# Side-chain substitutions in a minibinder for Regenerating islet-derived 3 gamma

The target is Regenerating islet-derived 3 gamma.

Target sequence: MLPSLGLPRLSWMLLSCLMLLSQVQGEDSQRSERISCPRGSIAYGSSCYVLYKVARSWMSANIACQRRHSGHLASVLSGTEGSFLASLVRNNLNTQSDVWIGLHDPTEGSEPDAGGWEWSSTAMFNYFAWERIPSTVSGLDHCGILSRTSGYLKWKNYNCNVNLPYICQFKG

Starting binder sequence: SEKEYRRQVLLQARRFLLRAMRALAEGTPEAIAKFRQAATGAGFNGETNEDYYQFFAAVLRETNEAIERVDAQ

Here is the predicted structure of the unmutated complex.
């Protein structure tokens, strides 16, 4: 099983876990000039992104994103991607609102240590930028936002039924 | 505190890995596909469910070592 053994020895996973202590070692993924995105969306890395200002609940927003090819609410998988998304919001949102991303807890708090949280994209959950790590005490706060008060750089859990602007990520 | 925050996110990561391993061992086809896709997105390319299980097990070992280092500080 040489391929599987070779990869687990990479310190990439540890570096990803340590990124929350330092915001400077995130991947410096270029916005790829190799991909083309539809008008109204912005290329970053291997994906296209668009901010929708029309507010929706988390679930409705995620479904709306799925109308794009491989579309979903945006994942934040590195500090550099987080900075890109923060800039996307600042440049395109003219109201003072939090913004939906693909964070949610389908276990509704049943896993210890907030261990049920996932990306709706199904991306590996190995980068963290919580403003405050979620608690189950609120009962309905199983979806995640880019926090306006953090400059859209940190995450907070939020009531999934609130209508908010949202970011879609998709393949062009 | 930074130490406490670091420990808590490592615990959160550990729970994700344990759920991934459970799914690969006894999960539905949909759960298996989800976690295989997650590993592929992180750069791992295996052939069998056992390959993916062992990938997550190796990451879990590294995560546990990181928790030990945080606890030793």
């Amino acid at each position: 099983m040489l391929p599987s053994l070779g990869l687990p020895r990479l310190s990439w996973m540890l570096l990803s876990c340590l990124m929350l202590l330092s915001q400077v070692q995130g991947e410096d993924s270029q916005r790829s000039e190799r991909i083309s995105c539809p008008r109204g969306s912005i290329a970053y890395g291997s994906s296209c992104y668009v901010l929708y200002k029309v507010a929706r609940s988390w679930m409705s927003a995620n479904i709306a994103c799925q109308r794009r090819h491989s579309g979903h609410l945006a994942s934040v998988l590195s500090g550099t991607e987080g900075s890109f998304l923060a800039s996307l919001v600042r440049n395109n949102l003219n109201t003072q609102s939090d913004v939906w991303i693909g964070l949610h807890d389908p276990t509704e708090g049943s896993e210890p240590d907030a261990g049920g949280w996932e990306w709706s994209s199904t991306a590996m959950f190995n980068y963290f930028a919580w403003e405050r790590i979620p608690s189950t005490v609120s009962g309905l706060d199983h979806c995640g936002i880019l926090s306006r008060t953090s400059g859209y750089l940190k995450w907070k859990n939020y009531n999934c039924n609130v209508n908010l602007p949202y970011i879609c990520q998709f393949k062009g | 505190s930074e130490k406490e925050y670091r420990r808590q996110v490592l615990l959160q990561a550990r729970r994700f890995l344990l759920r991934a391993m459970r799914a690969l061992a006894e999960g539905t086809p949909e759960a298996i596909a989800k976690f295989r896709q997650a590993a592929t997105g992180a750069g791992f390319n295996g052939e069998t469910n056992e390959d993916y299980y062992q990938f997550f097990a190796a990451v879990l070992r590294e995560t546990n070592e990181a928790i030990e280092r945080v606890d030793a500080q």

Every structure and every effect on binding described here comes from a computational prediction, and none has been measured.

## 1. Q37R

How does Q37R, in the binder's second helix, compare with the starting sequence?

The variant ranks better and becomes the parent sequence. Gln37 donates or accepts a hydrogen bond with the target's Thr122, whereas Arg37 only grazes that residue, so the direct contacts do not explain the gain. One possibility is that a positive charge suits this acidic stretch of the target.

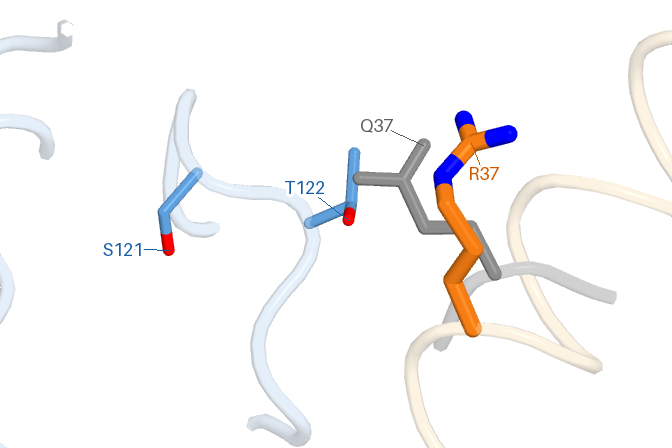
Q37R beside the target's Ser121 and Thr122, with the old side chain in gray, the new one in orange and target residues in blue. Here and below, any dashes link polar atoms that lie close in one sampled model; the text follows the consensus of the predictions, so the two can differ.

## 2. R19K

What happens with R19K in the first helix?

Predicted affinity is far lower, and Arg19 stays. Arginine lies against the target's Glu111, hydrogen-bonds to the backbone of Gly115 and forms a salt bridge with Glu118. Lysine keeps only the backbone bond, and the binder shifts. The charge is unchanged, so the position probably needs arginine's longer reach and broad guanidinium group, which can serve several partners at once.

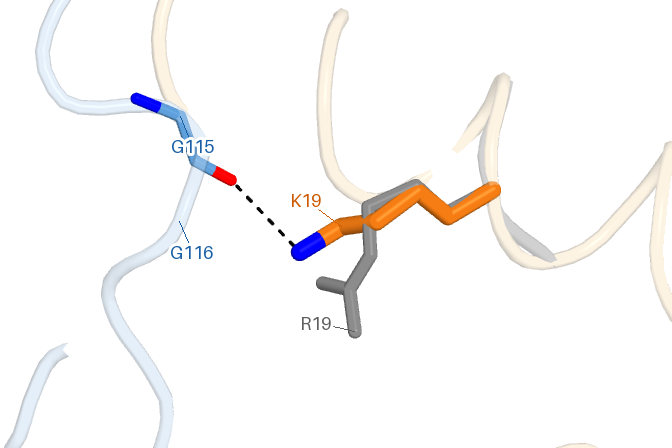
R19K with the target's Gly115 and Gly116, the old binder superimposed on the new pose.

## 3. L11I

How does the first helix respond to L11I?

This variant ranks far worse and is dropped. Leu11 rests against the target's Asp113, but with isoleucine the complex cannot be reliably predicted. The two residues are isomers, which points to shape: isoleucine branches next to the backbone, and may fit less well against the target or within the helix.

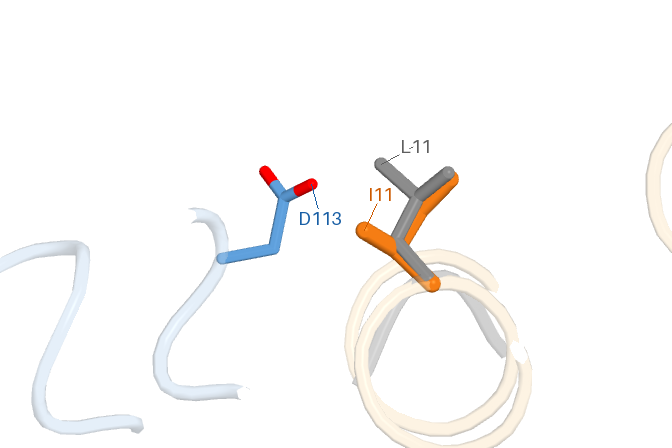
L11I near the target's Asp113, with the variant overlaid on the parent's pose.

## 4. R37M

What does R37M do in the second helix?

It ranks far lower, so the parent sequence keeps Arg37. Arginine only brushes the target's Thr122, yet methionine leaves the binder without a dependable placement. So faint a contact hardly accounts for this. Since glutamine and arginine both support a modelled interface, the position may prefer a polar side chain.

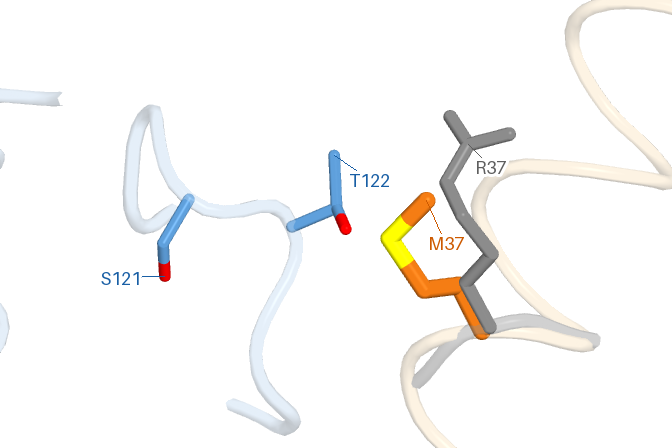
R37M near the target's Ser121 and Thr122, with the variant overlaid on the parent's pose.

## 5. Q12N

What follows from Q12N in the first helix?

Predicted affinity falls steeply, and Gln12 is retained. Glutamine hydrogen-bonds to the target's Trp130 and to the backbone of Ala114, while nestling against Ala114, Phe125 and Phe128. The asparagine variant yields no trustworthy binding arrangement. It offers the same amide on a side chain one carbon shorter, which probably cannot reach the same partners.

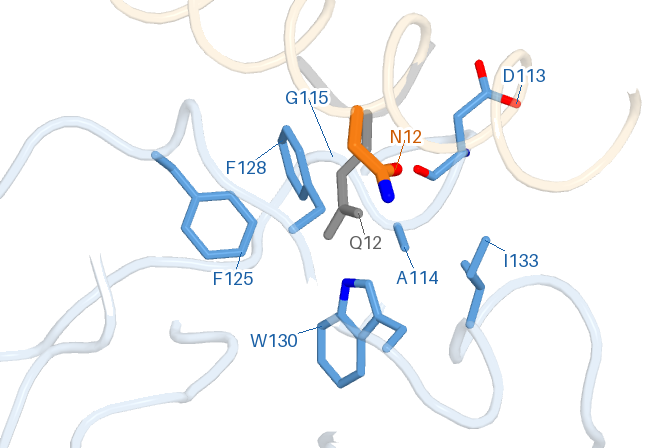
Q12N among the target's Ala114, Phe125, Phe128 and Trp130, with the variant overlaid on the parent's pose.

## 6. F16Y

Where does F16Y, in the first helix, rank?

It ranks higher and is carried forward with Arg37 as the new parent sequence. Like phenylalanine, Tyr16 sits against the target's Met124 and Phe125. The binder shifts, however, and relative to the previous parent, Phe55, Phe56 and Val59 of its third helix gain contact with Met124. The added hydroxyl has no evident hydrogen-bond partner on the target, so the benefit may come from this closer enclosure of the methionine.

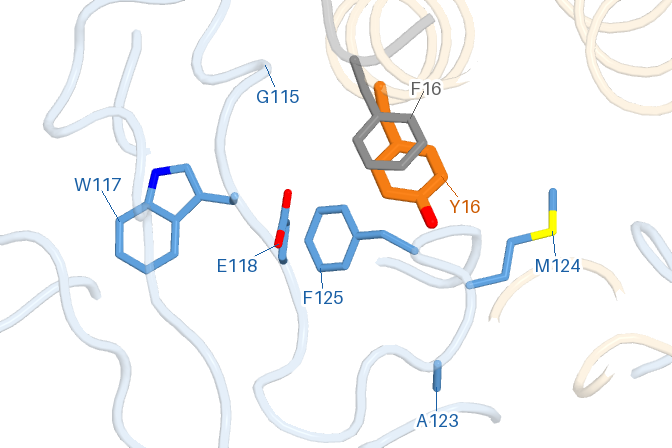
F16Y with the target's Met124, Phe125 and neighboring residues.

## 7. Y16V

What is the effect of Y16V at the same position?

The variant ranks far worse, leaving Tyr16 in place. Tyrosine covers the target's Met124 and Phe125, whereas with valine the prediction finds no convincing complex. Valine is hydrophobic but small, and its branching is poorly suited to a helix. It likely fails to fill the space that either aromatic ring occupies.

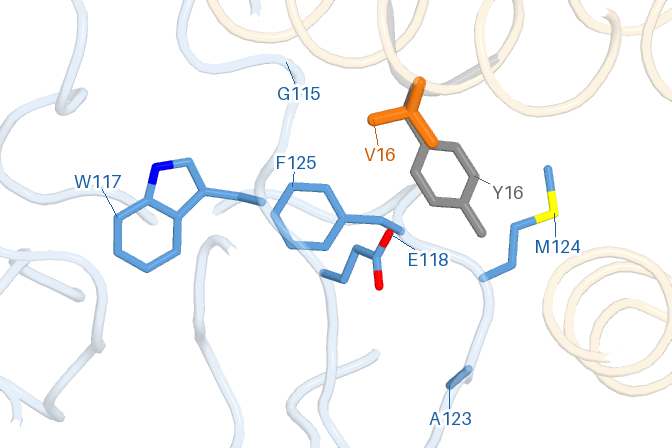
Y16V near the target's Trp117, Ala123 and Phe125, with the variant overlaid on the parent's pose.

## 8. Y5F

How does Y5F, near the start of the first helix, fare?

Predicted affinity is essentially unchanged, and the parent sequence keeps Tyr5. Tyrosine leans on the target's Trp130 and Ile133 and hydrogen-bonds to the backbone of Trp130. Phenylalanine loses that bond but keeps the ring contacts in a shifted pose. The hydroxyl thus seems dispensable, perhaps because its bond only replaces one it could make with water.

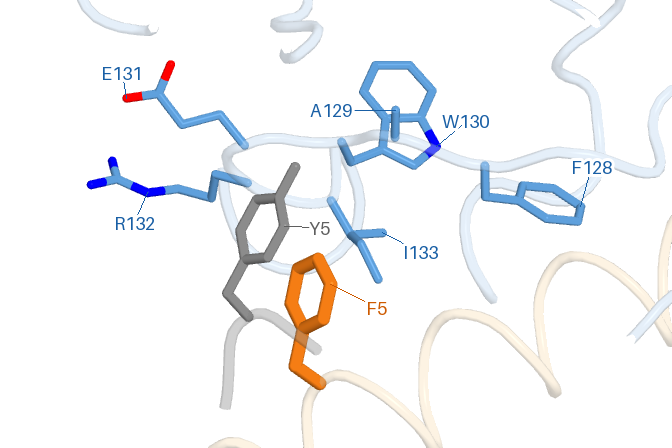
Y5F beside the target's loop from Phe128 to Ile133.

## 9. Q12E

What does Q12E do in the first helix?

It ranks lower and is not adopted. Glutamate still touches the target's Ala114, Phe125 and Phe128, and both lies against and hydrogen-bonds to Trp130, but the bond to the Ala114 backbone disappears. A carboxylate has glutamine's reach without its ability to donate a hydrogen bond. That difference, and the cost of placing a charge among aromatic rings, plausibly explain the decline.

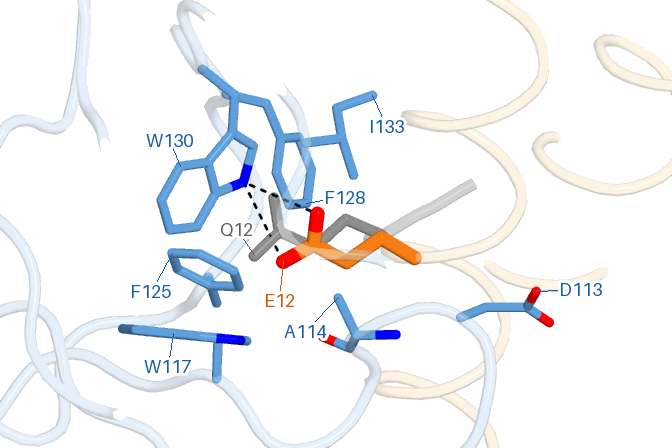
Q12E among the target's Ala114, Phe125, Phe128 and Trp130.

## 10. F35N

How does F35N in the second helix compare with the parent sequence?

Predicted affinity is much lower, so Phe35 remains. Phenylalanine makes only marginal contact with the target's Glu118, yet the asparagine variant has no well-determined position on the target. The cause may lie within the binder: a large hydrophobic ring can help hold helices together, a job for which a small polar residue is ill equipped.

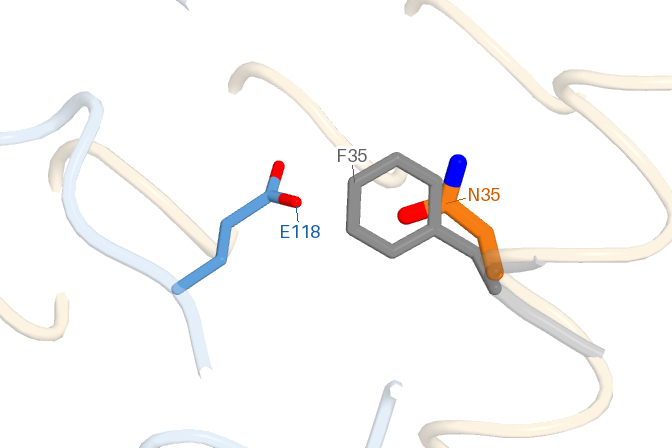
F35N near the target's Glu118, with the variant overlaid on the parent's pose.

## 11. A38L

What comes of A38L in the second helix?

This substitution ranks far worse and is discarded. Ala38 fits against the target's Met124, while leucine meets Thr122 and Ala123 instead, and the binder moves. Its Lys34 loses contact with Thr122, and its Arg15 trades a salt bridge with Asp113 for one with Glu111. Leucine appears too bulky for the spot beside Met124, so that accommodating it disturbs contacts well beyond its own.

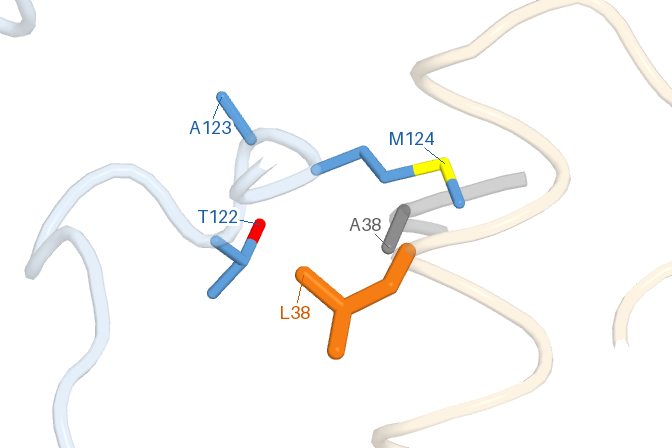
A38L with the target's Thr122, Ala123 and Met124.

## 12. F44N

What happens when F44N is made in a loop of the binder?

The variant ranks far lower, and Phe44 is kept. Phenylalanine has no consistent contact with the target, but without it the predicted complex becomes unreliable. No lost interface contact explains the result. The ring may anchor its loop to the binder's core and so help position the neighboring helices.

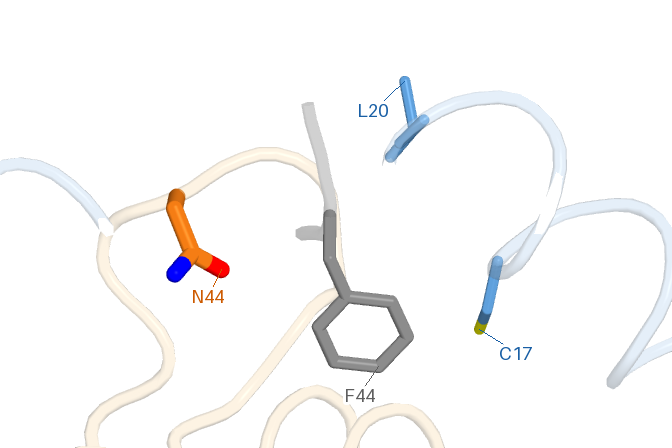
F44N with the target's Cys17 and Leu20, the variant overlaid on the parent's pose.

## 13. K34Y

How does the second helix respond to K34Y?

Predicted affinity drops sharply, so the parent sequence is unchanged. Lys34 forms a salt bridge with the target's Glu118 and runs alongside Thr122. With tyrosine, no credible bound arrangement emerges. A neutral, rigid ring cannot supply the charge pairing, and it may also crowd a space suited to a slim, flexible side chain.

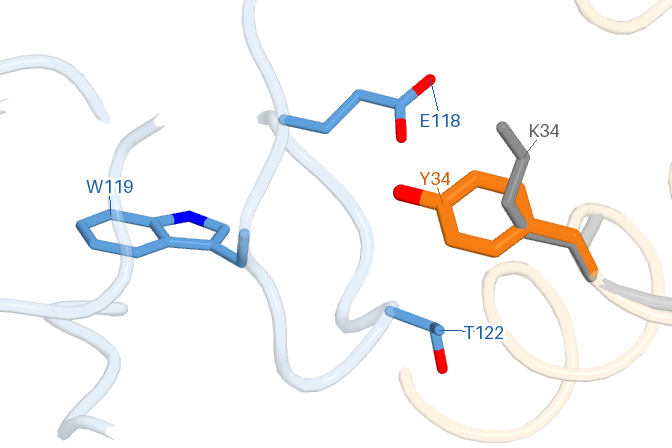
K34Y near the target's Glu118, Trp119 and Thr122, with the variant overlaid on the parent's pose.

## 14. Q12L

Where does Q12L, in the first helix, rank?

It ranks worse, and Gln12 stays. Leucine touches the target's Ala114, Phe128 and Ile133, but gives up glutamine's hydrogen bonds and its contact with Phe125. As the binder shifts, its Val9 parts from Ile133, Leu11 from Asp113 and Ala42 from Met124. Together with the asparagine and glutamate variants, this suggests that the site needs both glutamine's length and its neutral amide.

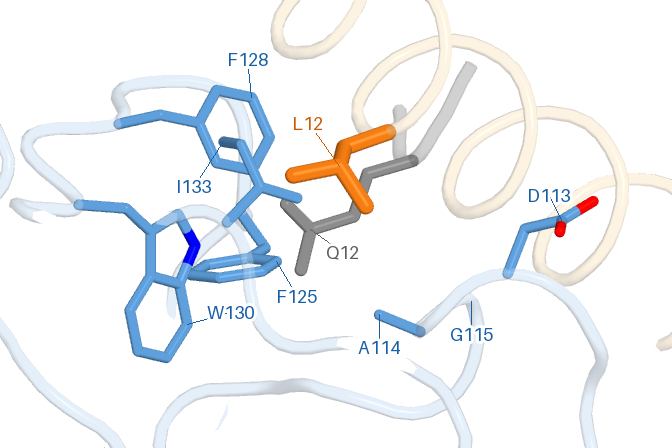
Q12L among the target's Ala114, Phe125, Phe128, Trp130 and Ile133.

## 15. K34R

What is the effect of K34R in the second helix?

Predicted affinity is lower, and Lys34 is retained. Arginine preserves both the salt bridge with the target's Glu118 and the contact with Thr122, so the contacts leave the decline unexplained. It does less harm than tyrosine, consistent with a need for positive charge, but lysine's smaller tip may fit better. Position 19 shows the opposite preference between these two basic residues.

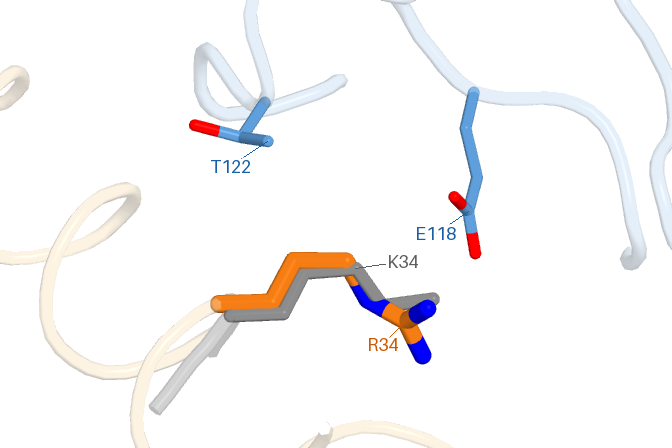
K34R with the target's Glu118 and Thr122.

## 16. Y16R

How does Y16R in the first helix fare?

It ranks far lower and is set aside. The contacts of Tyr16 with the target's Met124 and Phe125 give way to a complex too uncertain to interpret. Arginine is large, but it is charged and flexible where these partners are nonpolar. With valine also ranking poorly, the position seems to call for an aromatic ring, beyond size or hydrophobicity alone.

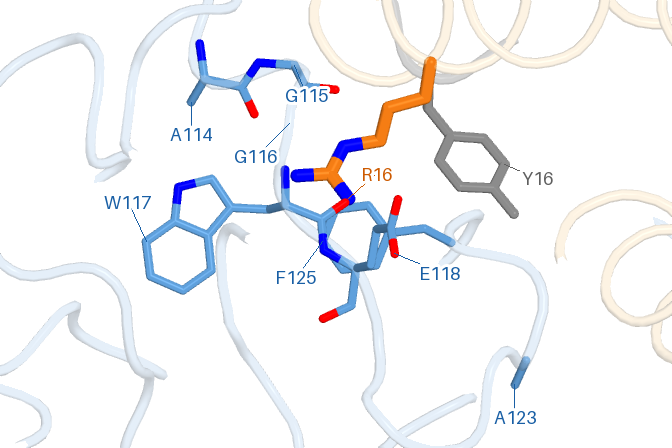
Y16R near the target's Trp117, Glu118 and Phe125, with the variant overlaid on the parent's pose.

## 17. V59H

What does V59H do in the third helix?

Predicted affinity is higher, and the variant becomes the parent sequence. Valine and histidine both contact the target's Met124, although the binder settles into a different pose. No new hydrogen bond or salt bridge accounts for the gain. The flat imidazole ring may offer a better surface to the methionine, whose sulfur often interacts favorably with aromatic rings.

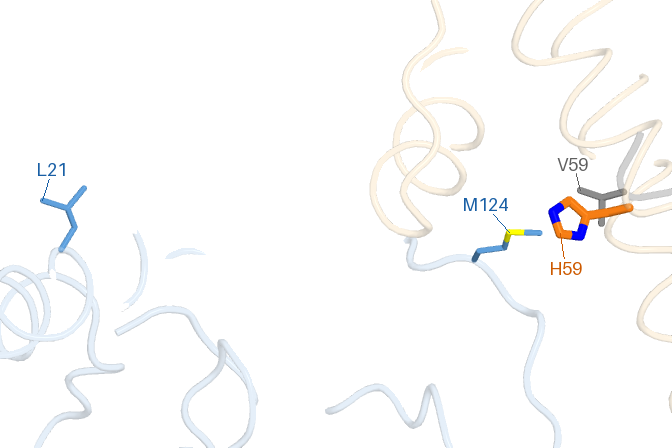
V59H with the target's Met124 and Leu21.

## The resulting design

The best design combines Q37R, F16Y and V59H. It ranks far better than the starting sequence, and its interface is predicted with confidence.

Final binder sequence: SEKEYRRQVLLQARRYLLRAMRALAEGTPEAIAKFRRAATGAGFNGETNEDYYQFFAAHLRETNEAIERVDAQ

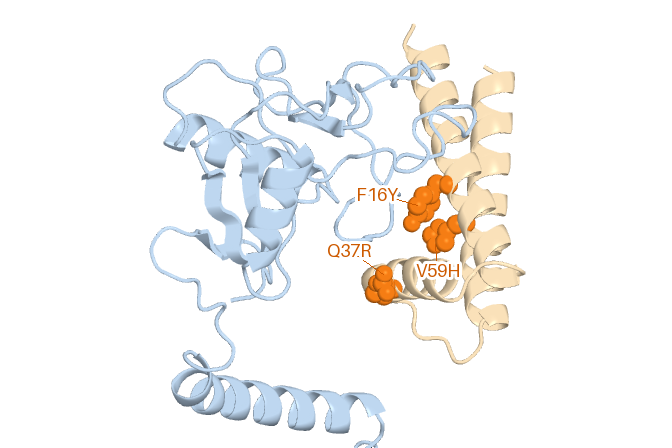
The whole final complex, with the target in pale blue, the binder in pale orange and the side chains that differ from the start as orange spheres.

## What this target wants from a binder

The predictions favor a binder that matches both the nonpolar and the acidic parts of the target's loops. The target's Met124 is surrounded by the binder's Tyr16, Ala38, Ala42, Phe55, Phe56 and His59. Position 16 does best with an aromatic ring, particularly tyrosine. Alanine is preferred to leucine at 38, and histidine to valine at 59.

Along the first helix, glutamine is favored at 12 for its hydrogen bonds to the target's Ala114 and Trp130, and leucine at 11 against Asp113. Either tyrosine or phenylalanine serves at 5, against Trp130 and Ile133.

The target's acidic residues are met by positive charges: Arg19 and Lys34 pair with Glu118, while Arg15 and Arg22, neither of them varied, pair with Asp113 and Glu111 respectively. Arginine is also favored at 37, despite making little direct contact.

The predictions argue against swapping lysine and arginine at 19 or 34, shortening or charging the side chain at 12, adding bulk at 38 and placing methionine at 37. They also favor preserving Phe35 and Phe44, which hardly meet the target but may support the fold that presents the interface.